# A minibinder for a Streptomyces peptidoglycan-binding protein

The target is a peptidoglycan-binding domain-containing protein from Streptomyces, possibly just one domain of it.

Target sequence: MPTAPTADSVGSAQPGESQTVTGPVLRRGDKGPEVAELQQRLRQLSFYTHDITGNFNIQVENSVRSYQSARGISAEPGVYDAATRRSLESETSETSEPD

Starting binder: LSERDVRRIVREVRRLVRAGSPRAGELVARHLRRNLRGSFAEQMAAIERTLDALNDLQKEAEARGDAGLARRVDQSAEAVFAVMDEVLRAEANN

A model of the two together, with the target as the first chain:
Amino acid sequence: MPTAPTADSVGSAQPGESQTVTGPVLRRGDKGPEVAELQQRLRQLSFYTHDITGNFNIQVENSVRSYQSARGISAEPGVYDAATRRSLESETSETSEPD
Amino acid sequence: LSERDVRRIVREVRRLVRAGSPRAGELVARHLRRNLRGSFAEQMAAIERTLDALNDLQKEAEARGDAGLARRVDQSAEAVFAVMDEVLRAEANN
Repeated sequence: MPTAPTADSVGSAQPGESQTVTGPVLRRGDKGPEVAELQQRLRQLSFYTHDITGNFNIQVENSVRSYQSARGISAEPGVYDAATRRSLESETSETSEPD
Repeated sequence: LSERDVRRIVREVRRLVRAGSPRAGELVARHLRRNLRGSFAEQMAAIERTLDALNDLQKEAEARGDAGLARRVDQSAEAVFAVMDEVLRAEANN
């Protein structure tokens, strides 16, 4: 095995094991890379159609509410909680969307 | 619901929010309830346009440090989302 370990840990595709949801609950007013990831994932599904800004603004809240409604998620509307994150992450990827 | 109608809805929402009433959210919701009509898709599009206008006002309030405007924008966004929930529930019950 010449590679420093690359294949073992990385090649293991998680089959959607969602017991532990990574990341904080996000809501209007929040900022940072977790919000940018949320925006990217919502844009993959066409729920969010604006710039990836890292700012949880009114447009992001609208997109989260629409996503929750479309998926029948029983969560606080517009709040990106564990249940909403689990659902969104199960059908999207981390791939950064080009501008 | 014509593009002209949507522009009029959004213009009035901006006016109501800027007017300084502590009841901006109630006035915005009432305005939307009176004026949203047409298909589900048309109503949702008008709501989105309204939320975009509120987002612009939020940016303005933050840039100017205008806490009163920021508060009224926040109230108004909550009110518009409540109207959106009503439209979504009506569609789900069809």

All structures and binding outcomes here are computed predictions about the interface, not measurements.

## Helix 4 and the neighboring face of helix 3

The starting binder is the first incumbent, or best design so far. Its D74, on helix 4, forms a salt bridge with target R28. Does the D74G variant gain or lose affinity?

Prediction: It loses affinity. G74 only grazes R28. The likely cost is the missing charge pair, perhaps compounded by glycine's tendency to loosen a helix.

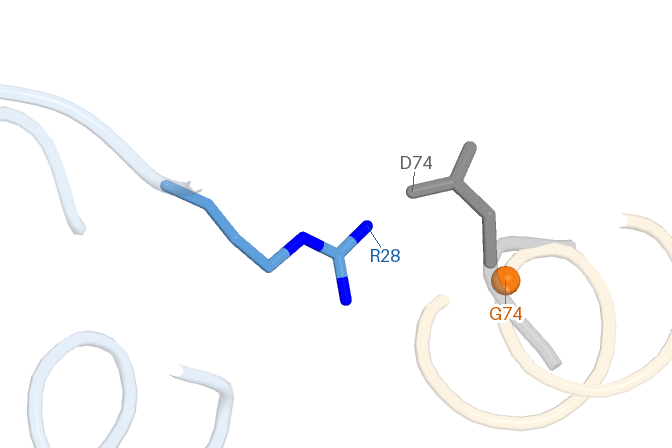
D74G beside target R28, with the old side chain in gray, the new residue in orange and the target in blue. Throughout, dashed lines are the polar contacts of just the one model drawn; the text goes by what most predictions agree on, which may be fewer bonds.

Binder F81, also on helix 4, rests against target I58, E61, N62 and R65. What is the effect of F81S on binding?

Prediction: Negative, and strongly so. The variant has no reliable placement on the target. Serine is probably too small and polar to cover the surface that the phenyl ring buries.

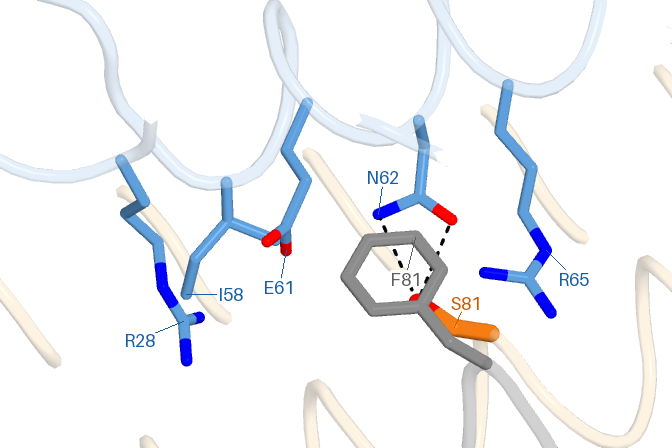
F81S with target R28, I58, E61, N62 and R65.

Binder N55 lies against target I58 and Q59 and hydrogen-bonds to the I58 backbone, while binder A77 also meets I58. Binder L69 has no steady partner, and L88 grazes target S69. Does combining N55Y, L69F, A77V and L88N compromise binding?

Prediction: Yes, severely. No trustworthy complex emerges. Larger side chains at 55 and 77 may crowd I58, but no single replacement can be blamed.

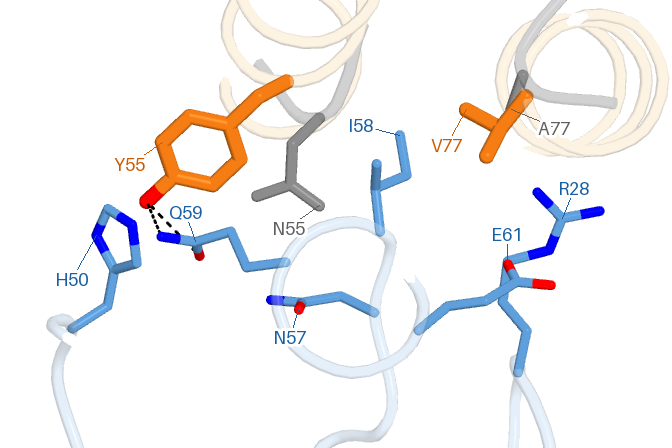
N55Y and A77V with target R28, H50, N57, I58, Q59 and E61.

D74P puts proline in place of the binder aspartate that pairs with target R28. How does it look for binding?

Prediction: Very poor; binding deteriorates sharply. The bound arrangement becomes uncertain. Like glycine, proline removes the charge, but it also lacks the backbone NH used in helical hydrogen bonds and may distort helix 4.

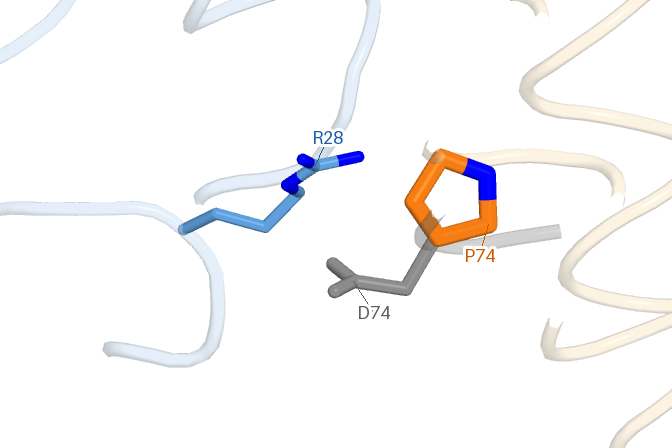
D74P beside target R28.

Binder E48 brushes target N62, and D52 hydrogen-bonds to target Q59. Binder N55 contacts target I58 and Q59, and F81 covers target I58, E61, N62 and R65. Does a variant with E48H, D52T, N55M and F81Y gain or lose affinity against the incumbent?

Prediction: It loses a great deal of affinity. Without a dependable complex, its contacts cannot be read. Disturbed hydrogen bonds on helix 3 and the added hydroxyl at 81 could each contribute.

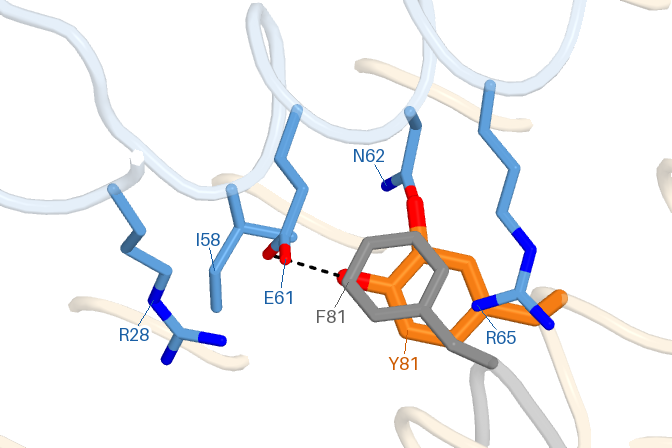
F81Y, one of this variant's replacements, with target R28, I58, E61, N62 and R65.

## Leucines near target I58 and S69

Binder L54, on helix 3, makes only glancing contact with target I58. What is the effect of L54A on binding?

Prediction: Neutral. A54 skims I58 much as leucine does, suggesting that the longer side chain adds little to the interface. The incumbent keeps L54.

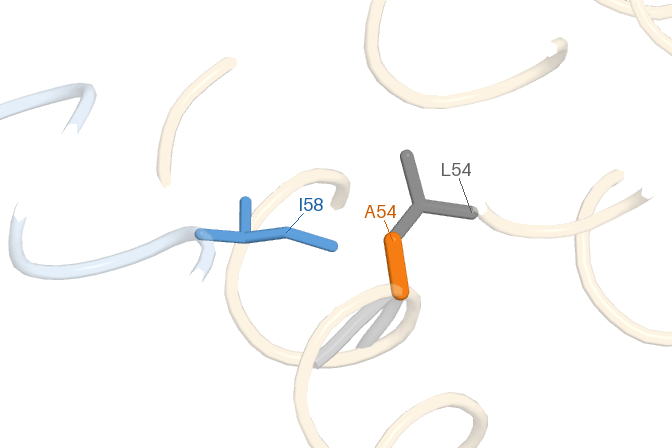
L54A beside target I58.

Binder L88, toward the end of helix 4, just reaches target S69. Does L88K compromise binding?

Prediction: It doesn't; it strengthens it, and this variant becomes the incumbent. K88 still only brushes S69, so the contacts do not explain the gain. Lysine may simply suit a polar, exposed edge better than leucine does.

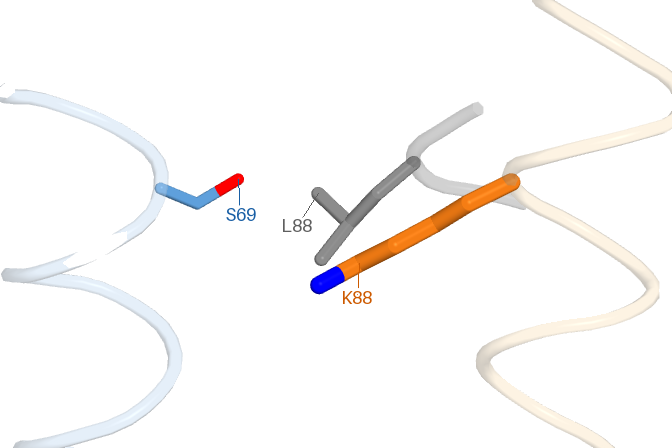
L88K beside target S69.

## The surface around target I58

In the incumbent, which now carries K88, F81 still lies against target I58, E61, N62 and R65. How does F81Y alone look for binding?

Prediction: Poor; binding deteriorates greatly. Y81 hydrogen-bonds to E61 and stays against E61, N62 and R65, but leaves I58. Binder E78 also ends up near the like-charged target E61. Lost nonpolar contact and added repulsion plausibly outweigh the new hydrogen bond.

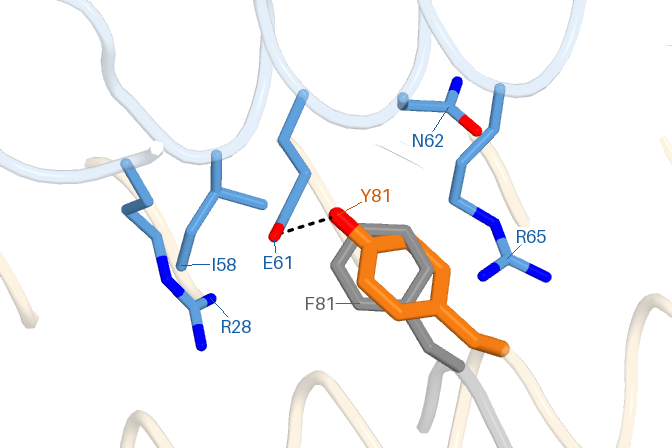
F81Y with target R28, I58, E61, N62 and R65.

The incumbent's N55 nestles against target N57, I58 and Q59, hydrogen-bonding to Q59 and the I58 backbone. Does the N55D variant gain or lose affinity?

Prediction: It loses affinity. D55 only skims those residues, and binder E78 loses its salt bridge with target R28. Aspartate has asparagine's shape but adds a charge and lacks its side-chain hydrogen-bond donor, which appears to loosen the fit in this particular sequence background.

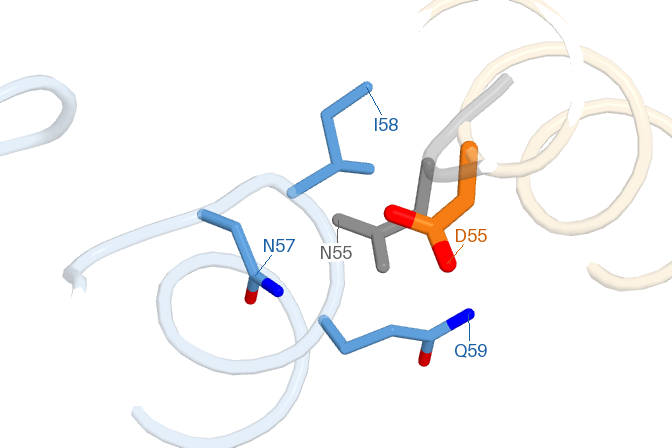
N55D with target N57, I58 and Q59.

Binder A77 sets its methyl group against target I58 from helix 4. What does A77D do to binding?

Prediction: Negative, by a wide margin. No credible binding mode is found. Burying a carboxylate against isoleucine would mean stripping away its water with little in return, a likely cause of the loss.

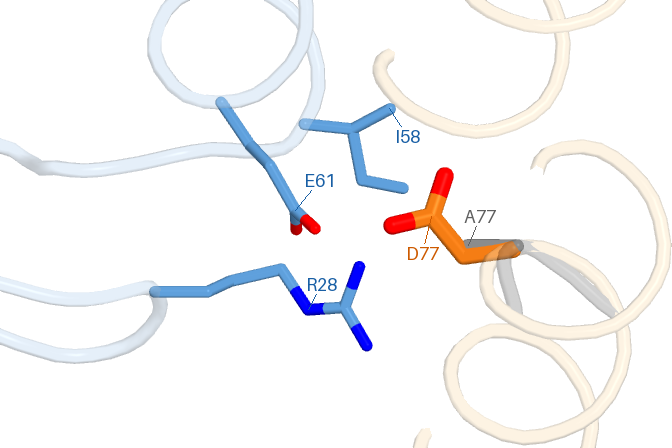
A77D laid onto the incumbent's pose, with target R28, I58 and E61.

In the incumbent, D52 on helix 3 makes only light contact with target H50 and Q59. Does D52L compromise binding?

Prediction: Yes, binding is badly compromised. The binder shifts, and L52 settles against target A36. Hydrogen bonds from binder E48 to target N62 and from binder N55 to target Q59 disappear. Leucine may favor a different, nonpolar patch at the expense of the polar contacts that align helix 3.

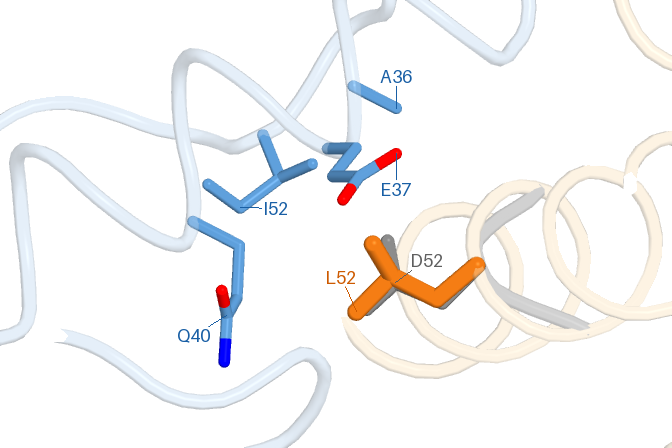
D52L with target A36, E37, Q40 and I52, the incumbent laid onto the variant's pose.

Binder Q58, on helix 3, leans on target I58. How does Q58H look for binding?

Prediction: Unremarkable, with binding about unchanged. H58 finds no steady partner, and the salt bridge between binder E78 and target R28 is lost, so neither contact seems essential here. The replacement is not carried forward.

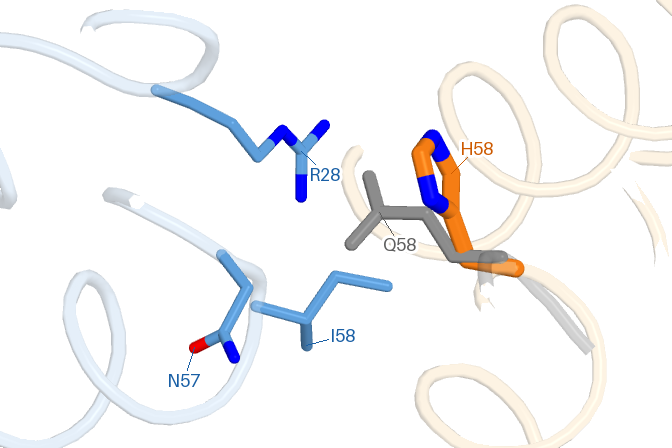
Binder Q58H with target R28, N57 and I58.

Binder L51 sits against target I58 and N62, and D52 brushes target H50 and Q59. Binder L54 grazes target I58, while Q58 presses on it. Does a variant with L51F, D52S, L54V and Q58E gain or lose affinity?

Prediction: It loses affinity heavily. Its position on the target cannot be assigned with confidence. Phenylalanine may be too bulky for the space L51 fills, although that replacement is not tested alone.

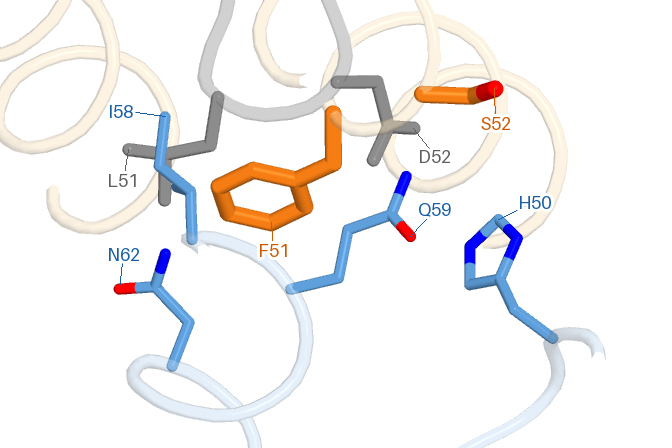
L51F and D52S with target H50, I58, Q59 and N62.

Binder A24, on helix 2, has no steady target contact. Binder N55 hydrogen-bonds to target Q59 and the I58 backbone, binder Q58 rests on target I58, and binder M84 grazes target N62 and R65. What is the joint effect of A24V, N55D, Q58E and M84K?

Prediction: Positive. All four replacements enter the incumbent. D55 hydrogen-bonds to target N57 and the I58 backbone. E58 stays against target I58, bonds to its backbone and forms a salt bridge with target R28. K84 hydrogen-bonds to target N62, while V24 remains without a partner. Binder E78 and D85 lose their salt bridges to target R28 and R65, respectively.

The new polar network probably outweighs those losses. Because N55D alone is unfavorable, its companions may either accommodate it or offset its cost; the gain belongs to the set.

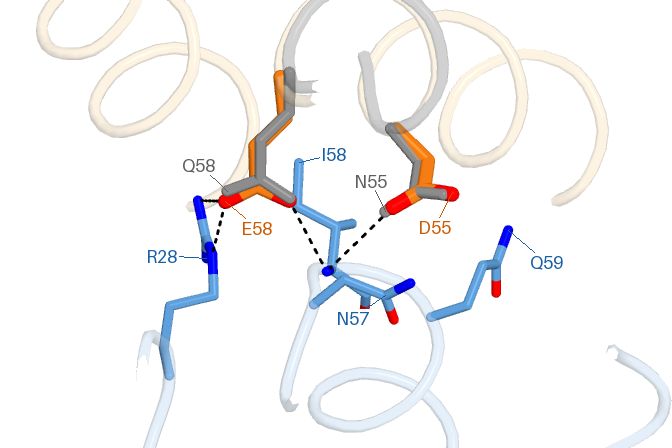
Binder N55D and Q58E with target R28, N57, I58 and Q59.

## Positions facing target N62 and R65

The incumbent's E48, on helix 3, hydrogen-bonds to target N62. Does E48P compromise binding?

Prediction: Yes, drastically. The variant yields no convincing complex. Proline cannot make the side-chain hydrogen bond, but its rigid ring may matter more, by disturbing the helix that presents binder L51, D52 and D55.

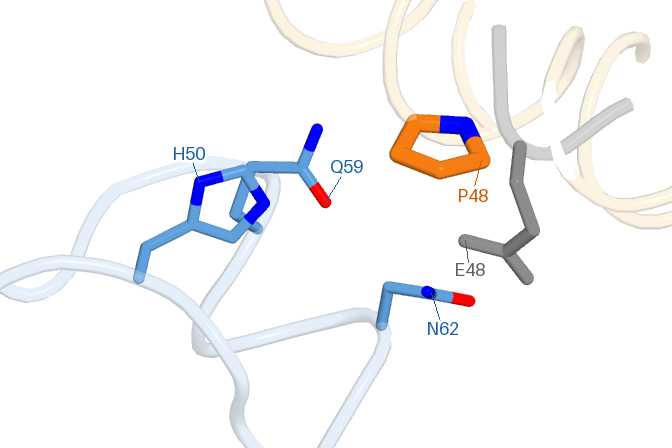
E48P with target H50, Q59 and N62.

E48S swaps the same binder glutamate, the partner of target N62, for a short, uncharged side chain. How does it look for binding?

Prediction: Promising; binding improves, and the variant becomes the incumbent. S48 hydrogen-bonds to target Q59 through both backbone and side chain. Binder D52 gains a hydrogen bond to target H50, and D55 gains one to the target Q59 backbone, although binder E58 loses its hold on target R28 and I58. The smaller residue may let this end of helix 3 seat more closely around Q59.

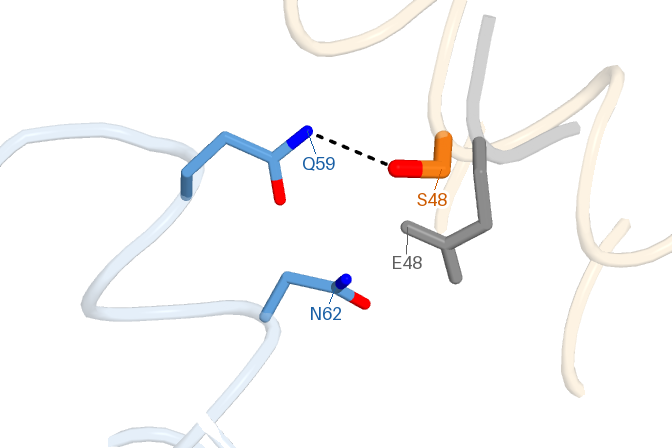
E48S with target Q59 and N62.

Binder D85, on helix 4, now only brushes target R65. Does the D85Y variant gain or lose affinity against the incumbent?

Prediction: It loses much of its affinity. Y85 also just skims R65, so the local contact does not explain the drop. Binder E58 returns to target I58, but binder D55 no longer rests on that residue, and hydrogen bonds from binder S48 to target Q59 and binder D52 to target H50 are lost. The replacement may subtly alter how the whole binder sits.

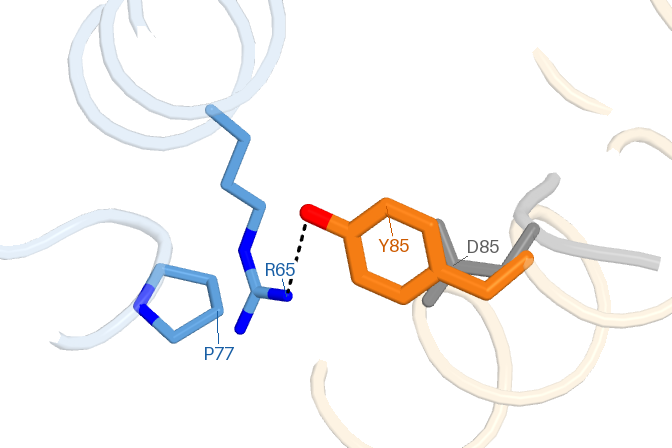
D85Y with target R65 and P77.

## What the target wants from a binder

The best design carries A24V, E48S, N55D, Q58E, M84K and L88K. It is predicted to bind far better than the start, with a confidently modelled interface.

Final binder: LSERDVRRIVREVRRLVRAGSPRVGELVARHLRRNLRGSFAEQMAAISRTLDALDDLEKEAEARGDAGLARRVDQSAEAVFAVKDEVKRAEANN

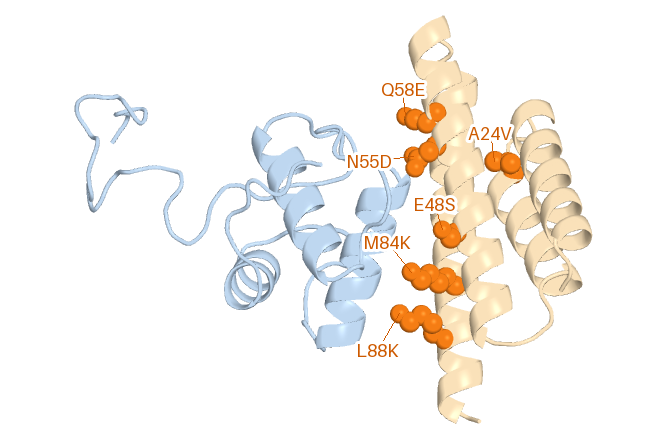
The final complex, with the target pale blue, the binder pale orange and side chains that differ from the start as orange spheres.

The predictions favor a closely fitted nonpolar center. Binder L51 and the small A77 meet target I58, while F81 covers target E61, N62 and R65. Phenylalanine is much preferred there to either serine or tyrosine.

Along helix 3, they favor short polar side chains. Binder S48, D52 and D55 make a hydrogen-bond network with target H50, N57, Q59 and the backbone of I58 and Q59. D55 is supported only in the company of V24, E58 and K84.

Around the rim, they favor charged residues with suitable partners. Binder D74, E62 and E78 pair with target R28, K31 and R65, respectively, though E78 also lies near the like-charged target E61. Binder K84 hydrogen-bonds to target N62 and S66, and K88 to target S69.

In the binder, the predictions argue against proline at 48 or 74, glycine at 74 and aspartate at 77. They also disfavor leucine at 52 and tyrosine at 85, even where the aspartates being replaced seem hardly engaged with the target.